The target is a DUF6894 domain-containing protein from Sphingomonadales.

Target sequence: MMPAFYFHLRGDEYHVPDLTGQEWPDEMEARREAERLAAELVDTARLAGGLPRGGTIEVLDADQRPILTLPLQSGERK

Starting nanobody, numbered sequentially along the chain: QVQLQESGGGLVQAGGSLRLSCTYSGQTSSIFFLGWFRQAPGKERETVATINAFGGSTQYADAVKGRFTISRDNAKDTVYLEMNSLKPEDTAVYYCASLVISNVRDRTINWGQGTQVTVSS

Computed backbone of the complex, before any changes:
């Protein structure tokens, strides 16, 4: 059985929990998935001027232990 | 899913003003951005203005800066576009849209039906 990982989108003013999770062979594959998701989120948000500042993808395992916190590139202007 | 409905379009003389309204409903807690887009005949749809659903920061296309204002009334689930100093080149169908992120894997842009704005010289 492959372990499950949960990919939460977090920011200073928002939280989009991952209630479903995804099964991946190990933490390395979960990290690669987080990187793919981050790139897709940033790309989609460019239509709207980018993501709000302070966004991250937080990856947890099935025991709610943190594996990775991956910052998202913001499109917000200073 | 988010449903959007625009209103307030019409015919106006150059130099005039219009206010567009967009009422949104559905899974509105997952909205990240709301915005106005426009498409003139024979042209591609372009961004006009967007507003962040959280901090309220706004973005504008260069062509409309200083003339158009996007704003949001959360109590009425409505986003507005106030258009001043209108020019014939602002003539287009104006669309309201939302970017919804319900989970990291599920990103959707929802579009309204559009409202025609025609600016006569």
């Amino acid at each position: 059985m492959m372990p499950a990982f949960y990919f939460h989108l977090r920011g200073d003013e928002y939280h989009v929990p991952d209630l479903t999770g995804q099964e991946w062979p190990d933490e390395m594959e979960a990290r690669r998935e987080a990187e793919r998701l981050a790139a897709e989120l940033v790309d989609t948000a460019r239509l709207a001027g980018g993501l709000p500042r302070g966004g991250t993808i937080e990856v947890l395992d099935a025991d709610q232990r943190p594996i990775l916190t991956l910052p998202l590139q913001s499109g917000e202007r200073k | 899913q988010v449903q959007l409905q625009e209103s307030g379009g019409g015919l106006v003389q150059a130099g005039g003003s219009l206010r567009l309204s967009c009422t949104y409903s559905g899974q509105t807690s997952s909205i990240f951005f709301l915005g106005w887009f426009r498409q003139a005949p024979g042209k591609e749809r372009e961004t006009v203005a967007t507003i962040n659903a959280f901090g309220g920061s706004t973005q504008y296309a260069d062509a409309v800066k200083g003339r158009f204002t996007i704003s949001r009334d959360n109590a009425k689930d409505t986003v507005y576009l106030e258009m001043n100093s209108l020019k014939p080149e602002d003539t287009a169908v104006y669309y309201c849209a939302s970017l919804v992120i319900s989970n990291v894997r599920d990103r959707t842009i929802n579009w309204g039906q559009g409202t025609q704005v025609t600016v006569s010289s």

All structures and binding effects described here are computed predictions, not measurements.

The first variant combines F33M and R105Q, and predicted affinity decreases. In the binder's CDR1, Phe33 covers target Ala48, Gly50, Leu51 and Pro52, whereas methionine keeps only Gly50. In CDR3, glutamine still lies against target Gln22 and reaches Leu37, but gives up arginine's salt bridge to Asp18 and hydrogen bond to Gln22. Either substitution could be responsible, and the starting sequence remains the working design.

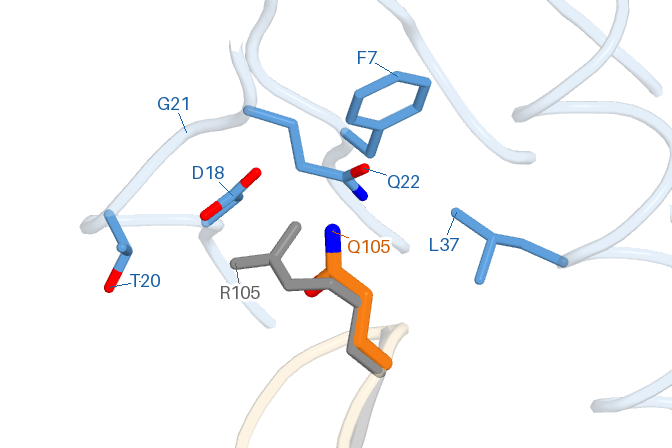
R105Q is shown near target Asp18, Gln22 and Leu37, with the old side chain in gray, the new one in orange and target residues in blue. Each close-up shows one of several predicted models, with close polar atoms joined by dashes; the text counts only contacts that most of the models share.

With F33L and Q59D, predicted binding is essentially unchanged. Leucine only grazes the target loop that the phenyl ring covered, while aspartate in CDR2 trades a contact with target Gly49 for a salt bridge to Arg77. The new charge pair may offset the lost packing. Neither substitution is kept.

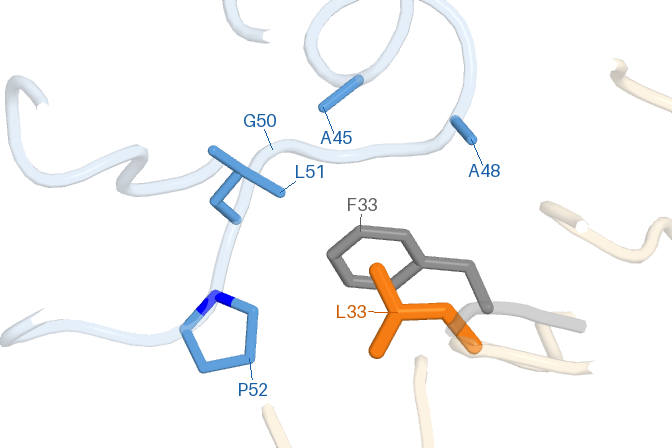
F33L is shown beside target Ala48, Gly50, Leu51 and Pro52.

Pairing L99S with N103W in CDR3 gives a large predicted loss. Binder Leu99 had rested against Thr44 and Ala45 of the target helix, and Asn103 had brushed target Val16 and Pro17. The variant cannot be placed reliably on the target, so lost hydrophobic contact and crowding by tryptophan are only possible explanations. Both substitutions are dropped.

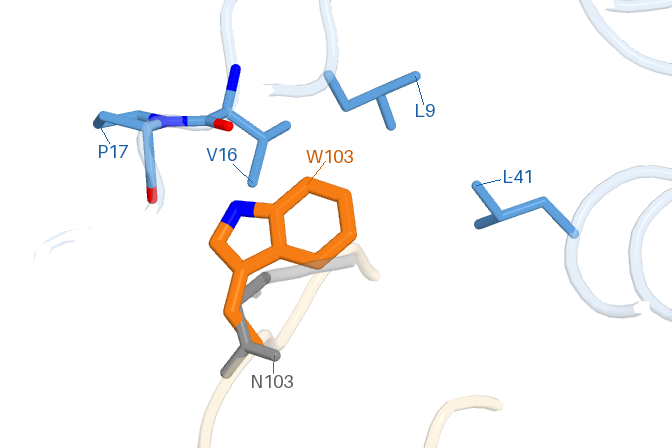
N103W is shown near target Val16 and Pro17, with the variant laid onto the earlier design's pose.

For N103S with R107P, predicted affinity increases. Serine, like asparagine, has little contact with the target. Proline gives up the salt bridge to target Glu40 but stays against Leu41 and Thr44, and binder Ile109 now meets Thr44 too. Proline restricts the backbone and may hold CDR3 in a shape that suits the helix, although serine's share is unknown. This variant becomes the working design.

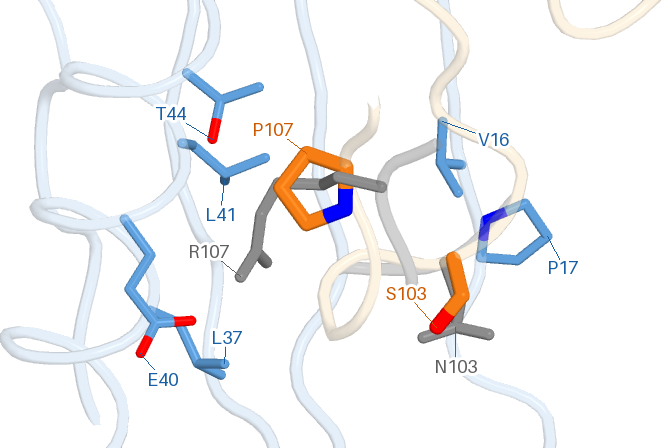
R107P and N103S are shown with target Val16, Glu40, Leu41 and Thr44.

R105Y alone leaves predicted affinity about the same. Tyrosine replaces the salt bridge to target Asp18 with a hydrogen bond, and its ring lies among Phe7, Gln22 and Leu37. The hydrogen bond to Gln22 disappears, as does binder Val104's contact with Leu37. The exchange appears roughly even, and Arg105 stays.

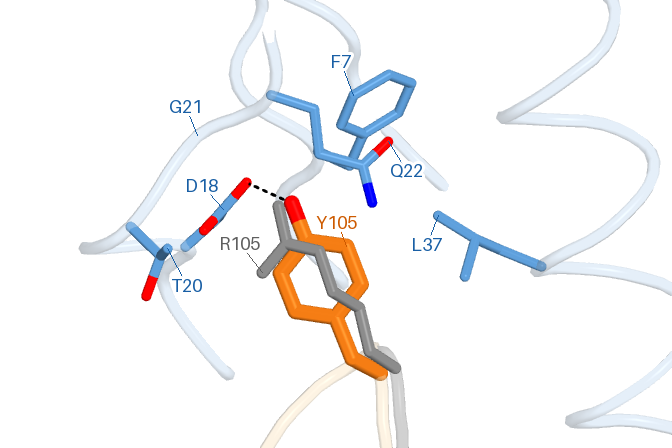
R105Y is shown among target Phe7, Asp18, Gln22 and Leu37.

Predicted binding is reduced by F54Y in CDR2. Both rings lie against target Glu13 and Tyr14, but tyrosine loses the contact with Pro52 and gains no hydrogen bond. Its hydroxyl may shift the ring without offering anything in return, so the working design keeps Phe54.

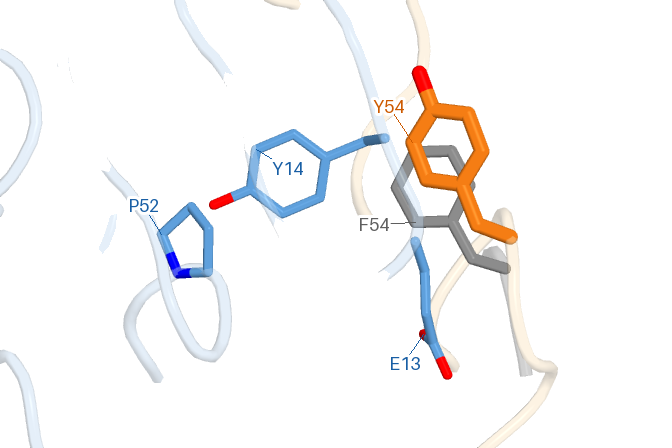
F54Y is shown next to target Glu13, Tyr14 and Pro52.

Together, F33Y and Q59R produce a predicted gain. Binder Tyr33 preserves the ring's contacts and adds hydrogen bonds to target Glu76 and the backbone of Gly50. Binder Arg59 sits more firmly against target Gly49 than glutamine did and hydrogen-bonds to the backbone of Gly75. Both side chains find polar partners in the target's loops, so either may contribute, and both are carried forward.

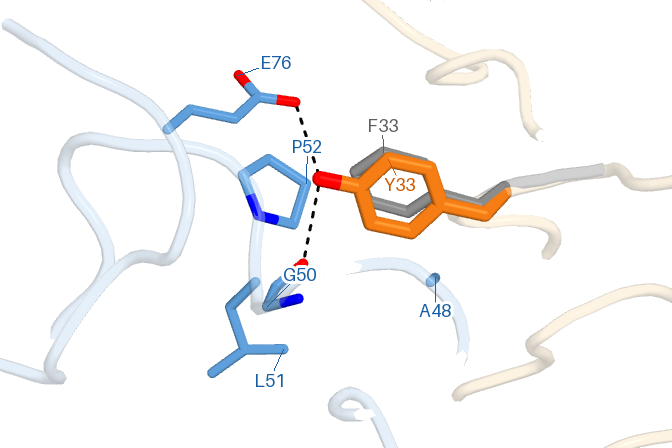
F33Y is shown with target Ala48, Gly50, Pro52 and Glu76.

Predicted affinity is lower when Y33F and P107R restore two starting residues. Phenylalanine loses the hydroxyl's hydrogen bonds, along with contact with target Gly50 and Leu51. Arginine recovers the salt bridge to target Glu40, but that evidently does not make up for what the pair gives away. The working design retains Tyr33 and Pro107.

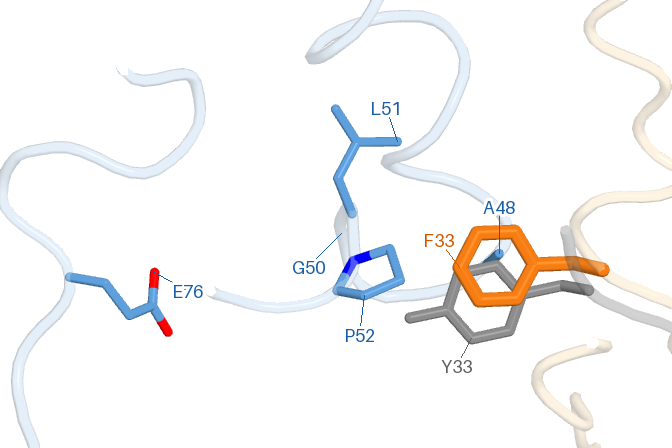
Y33F is shown near target Gly50, Leu51, Pro52 and Glu76.

The CDR2 substitution T50I makes no appreciable difference to predicted binding. Threonine and isoleucine are both branched near the backbone, and both rest against target Ala48. The extra hydrophobic bulk finds no new partner, and Thr50 is kept.

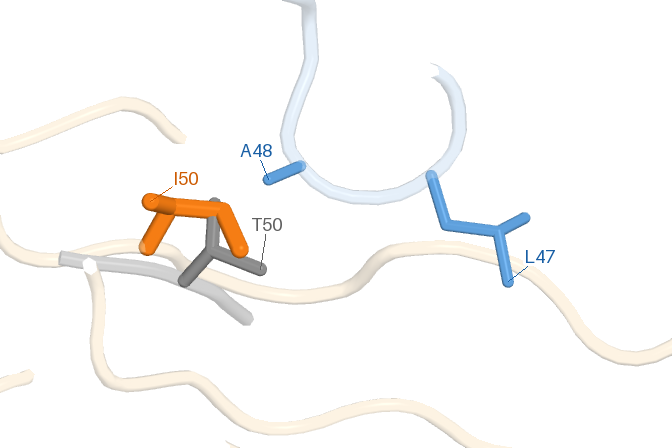
T50I is shown beside target Leu47 and Ala48.

With F32L in CDR1, predicted affinity decreases sharply. Binder Phe32 spans target Leu9, Tyr14, Val16 and Pro52, joining a strand surface to a neighboring loop, whereas leucine reaches only Tyr14. Binder Phe54, Arg59 and Leu99 also lose contacts, and new ones elsewhere do not compensate. This patch seems to need the breadth of an aromatic ring, and Phe32 stays.

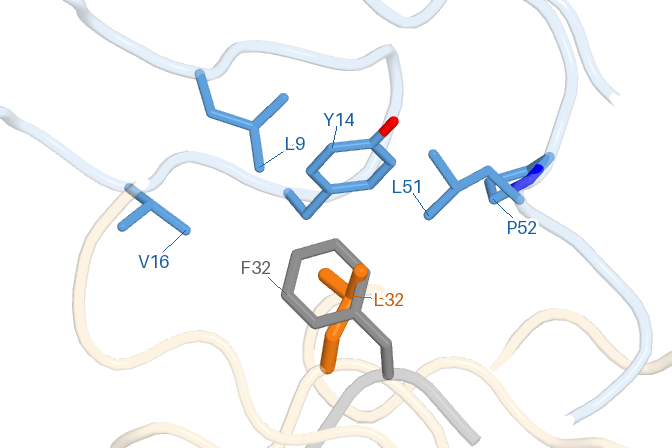
F32L is shown against target Leu9, Tyr14, Val16 and Pro52.

The combination of T50D and S57R is expected to hurt binding. Aspartate leaves target Ala48 and forms a salt bridge to Arg77, while arginine loses serine's hydrogen bond to target Glu76 and finds no lasting partner. Binder Arg59 also ends up near target Arg77, where like charges may repel. The variant is set aside.

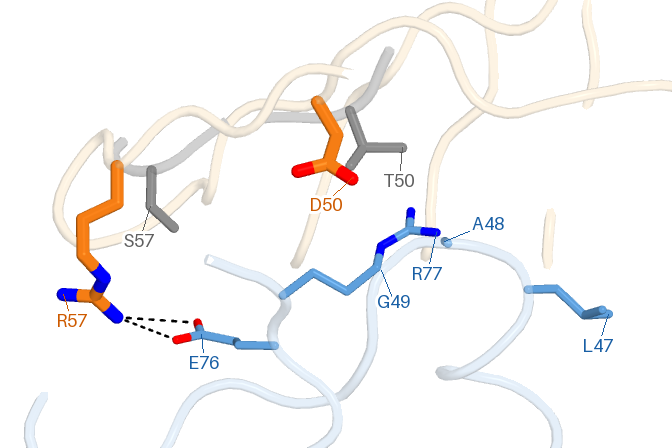
T50D and S57R are shown with target Ala48, Glu76 and Arg77.

Predicted binding is greatly reduced for R59I with L99R, and the pair is discarded. No dependable binding arrangement emerges, so the new contacts are unknown. Isoleucine cannot make arginine's hydrogen bond to target Gly75, and arginine brings a charge where leucine met target Thr44 and Ala45. Both variants that replace binder Leu99 fare very poorly, though each carries a second substitution.

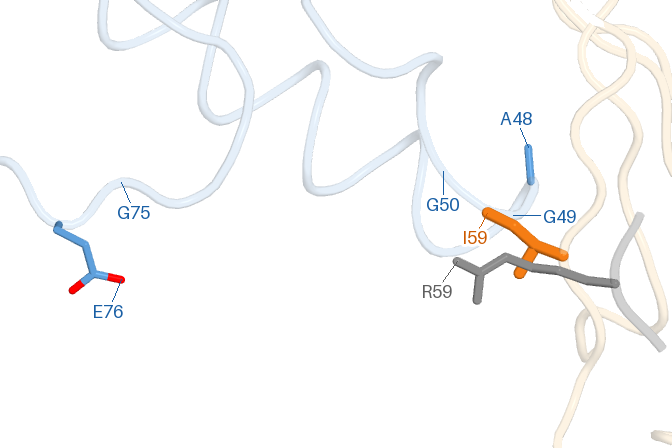
R59I is shown near target Gly49 and Gly75.

A large predicted loss follows I101V with R105F in CDR3. The shorter valine keeps target Leu41 but no longer reaches Leu9, which binder Val104 now contacts. Phenylalanine occupies much the same site as tyrosine did, but has no polar group for target Asp18 or Gln22. Thinner packing and an unpartnered aspartate could both matter. The working design is unchanged.

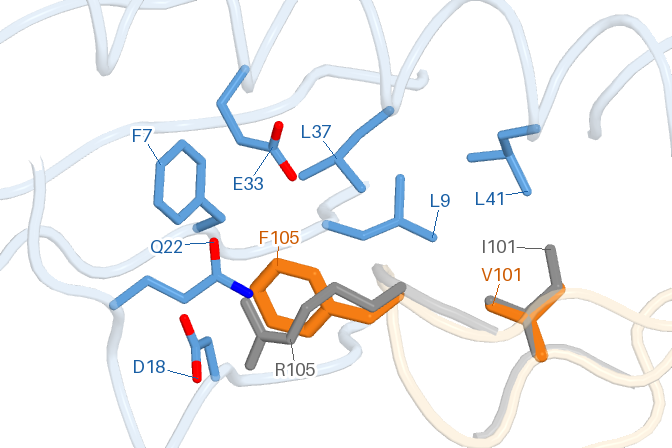
R105F and I101V are shown with target Phe7, Leu9, Asp18, Gln22 and Leu41.

Predicted affinity is also much lower with F32N and R59Q. The small, polar asparagine leaves the hydrophobic patch and only skims target Tyr14, while glutamine loses the hydrogen bond to target Gly75. Binder Tyr33 and Phe54 lose contacts as well. The result fits the need for a ring suggested by F32L, although R59Q may add to the cost. Neither is adopted.

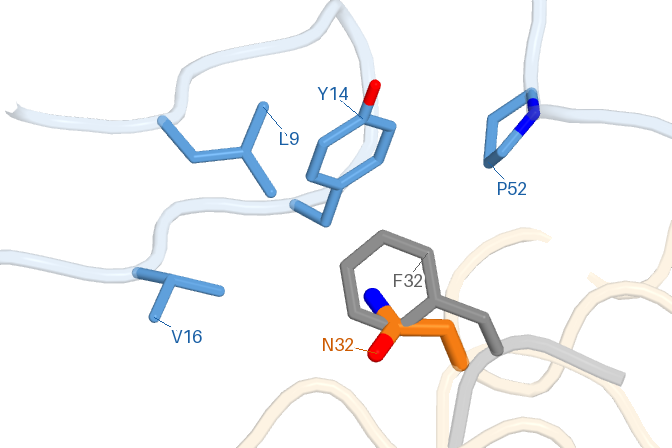
F32N is shown beside target Leu9, Tyr14, Val16 and Pro52.

When G55N accompanies R105Y, predicted binding is improved. Binder Gly55 had hydrogen-bonded to target Glu13 through its backbone, and asparagine both hydrogen-bonds to that residue and lies against it. Binder Tyr105 again meets target Phe7, Gln22 and Leu37 and hydrogen-bonds to Asp18. Its earlier neutral result points toward Asn55 as the source of the gain, but the rest of the binder has changed since then. Both join the working design.

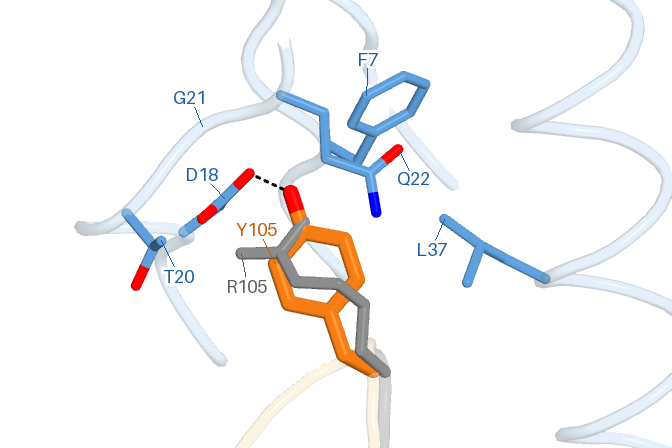
R105Y is shown with target Phe7, Asp18, Gln22 and Leu37.

The CDR3 substitution I109M raises predicted affinity and is kept. Isoleucine lay against target Thr44 and Leu47, whereas the more flexible methionine makes only glancing contact with Thr44. These contacts do not explain the gain.

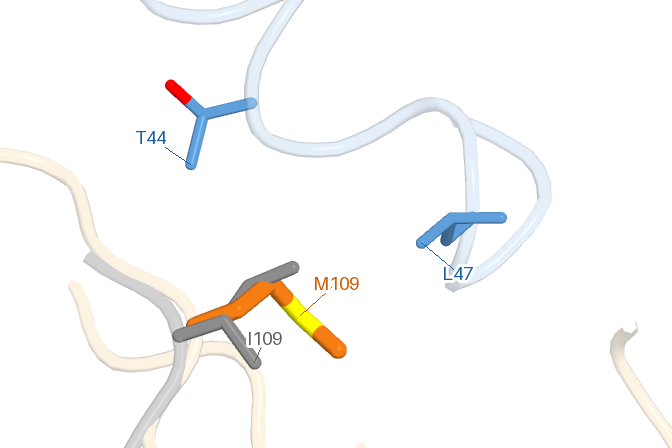
I109M is shown near target Thr44 and Leu47.

This variant is the best design overall. It carries F33Y, G55N, Q59R, N103S, R105Y, R107P and I109M, its modelled interface is well defined, and its predicted affinity is much higher than that of the starting nanobody.

Final sequence: QVQLQESGGGLVQAGGSLRLSCTYSGQTSSIFYLGWFRQAPGKERETVATINAFNGSTRYADAVKGRFTISRDNAKDTVYLEMNSLKPEDTAVYYCASLVISSVYDPTMNWGQGTQVTVSS

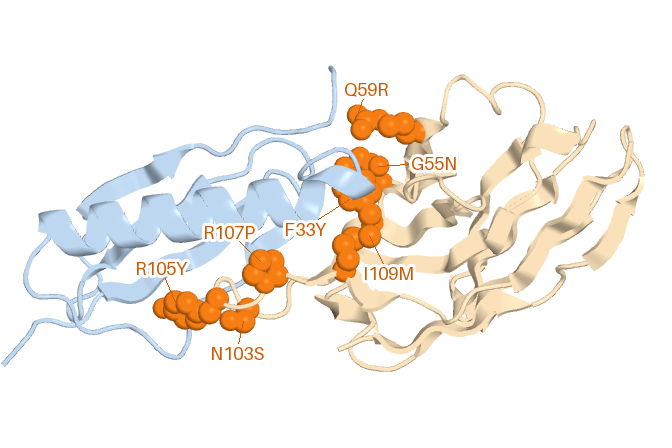
The final complex is shown with the target in pale blue, the binder in pale orange and the side chains that differ from the start as orange spheres.

The predictions favor a binder that covers this target's hydrophobic surfaces closely. The clearest need is for Phe32 of the binder, spanning target Leu9, Tyr14, Val16 and Pro52, with Phe54 alongside it. Along the target helix, the favored binder residues are nonpolar: Leu99 at Thr44 and Ala45, Ile101 between Leu41 and the strand residue Leu9, and Pro107 at Glu40, Leu41 and Thr44. Framework Phe37 and Trp111 cover target Leu47. Methionine is preferred to isoleucine at binder position 109, for reasons that remain unclear.

Polar groups are favored where they have partners, though the evidence comes largely from paired substitutions. Binder Tyr33 combines a ring against the target loop with a hydrogen bond to Glu76, Asn55 pairs with target Glu13, and Arg59 reaches the backbone of target Gly49 and Gly75. Position 105 accepts arginine or tyrosine, both able to engage target Asp18.

The predictions argue against replacing the ring at binder position 32 or adding a hydroxyl at 54 and, less directly, against polar residues at 99, a shorter side chain at 101, or leaving target Asp18 without a partner. A salt bridge alone is no reason to keep a substitution, since none of the variants that gain one to target Glu40 or Arg77 improves predicted binding.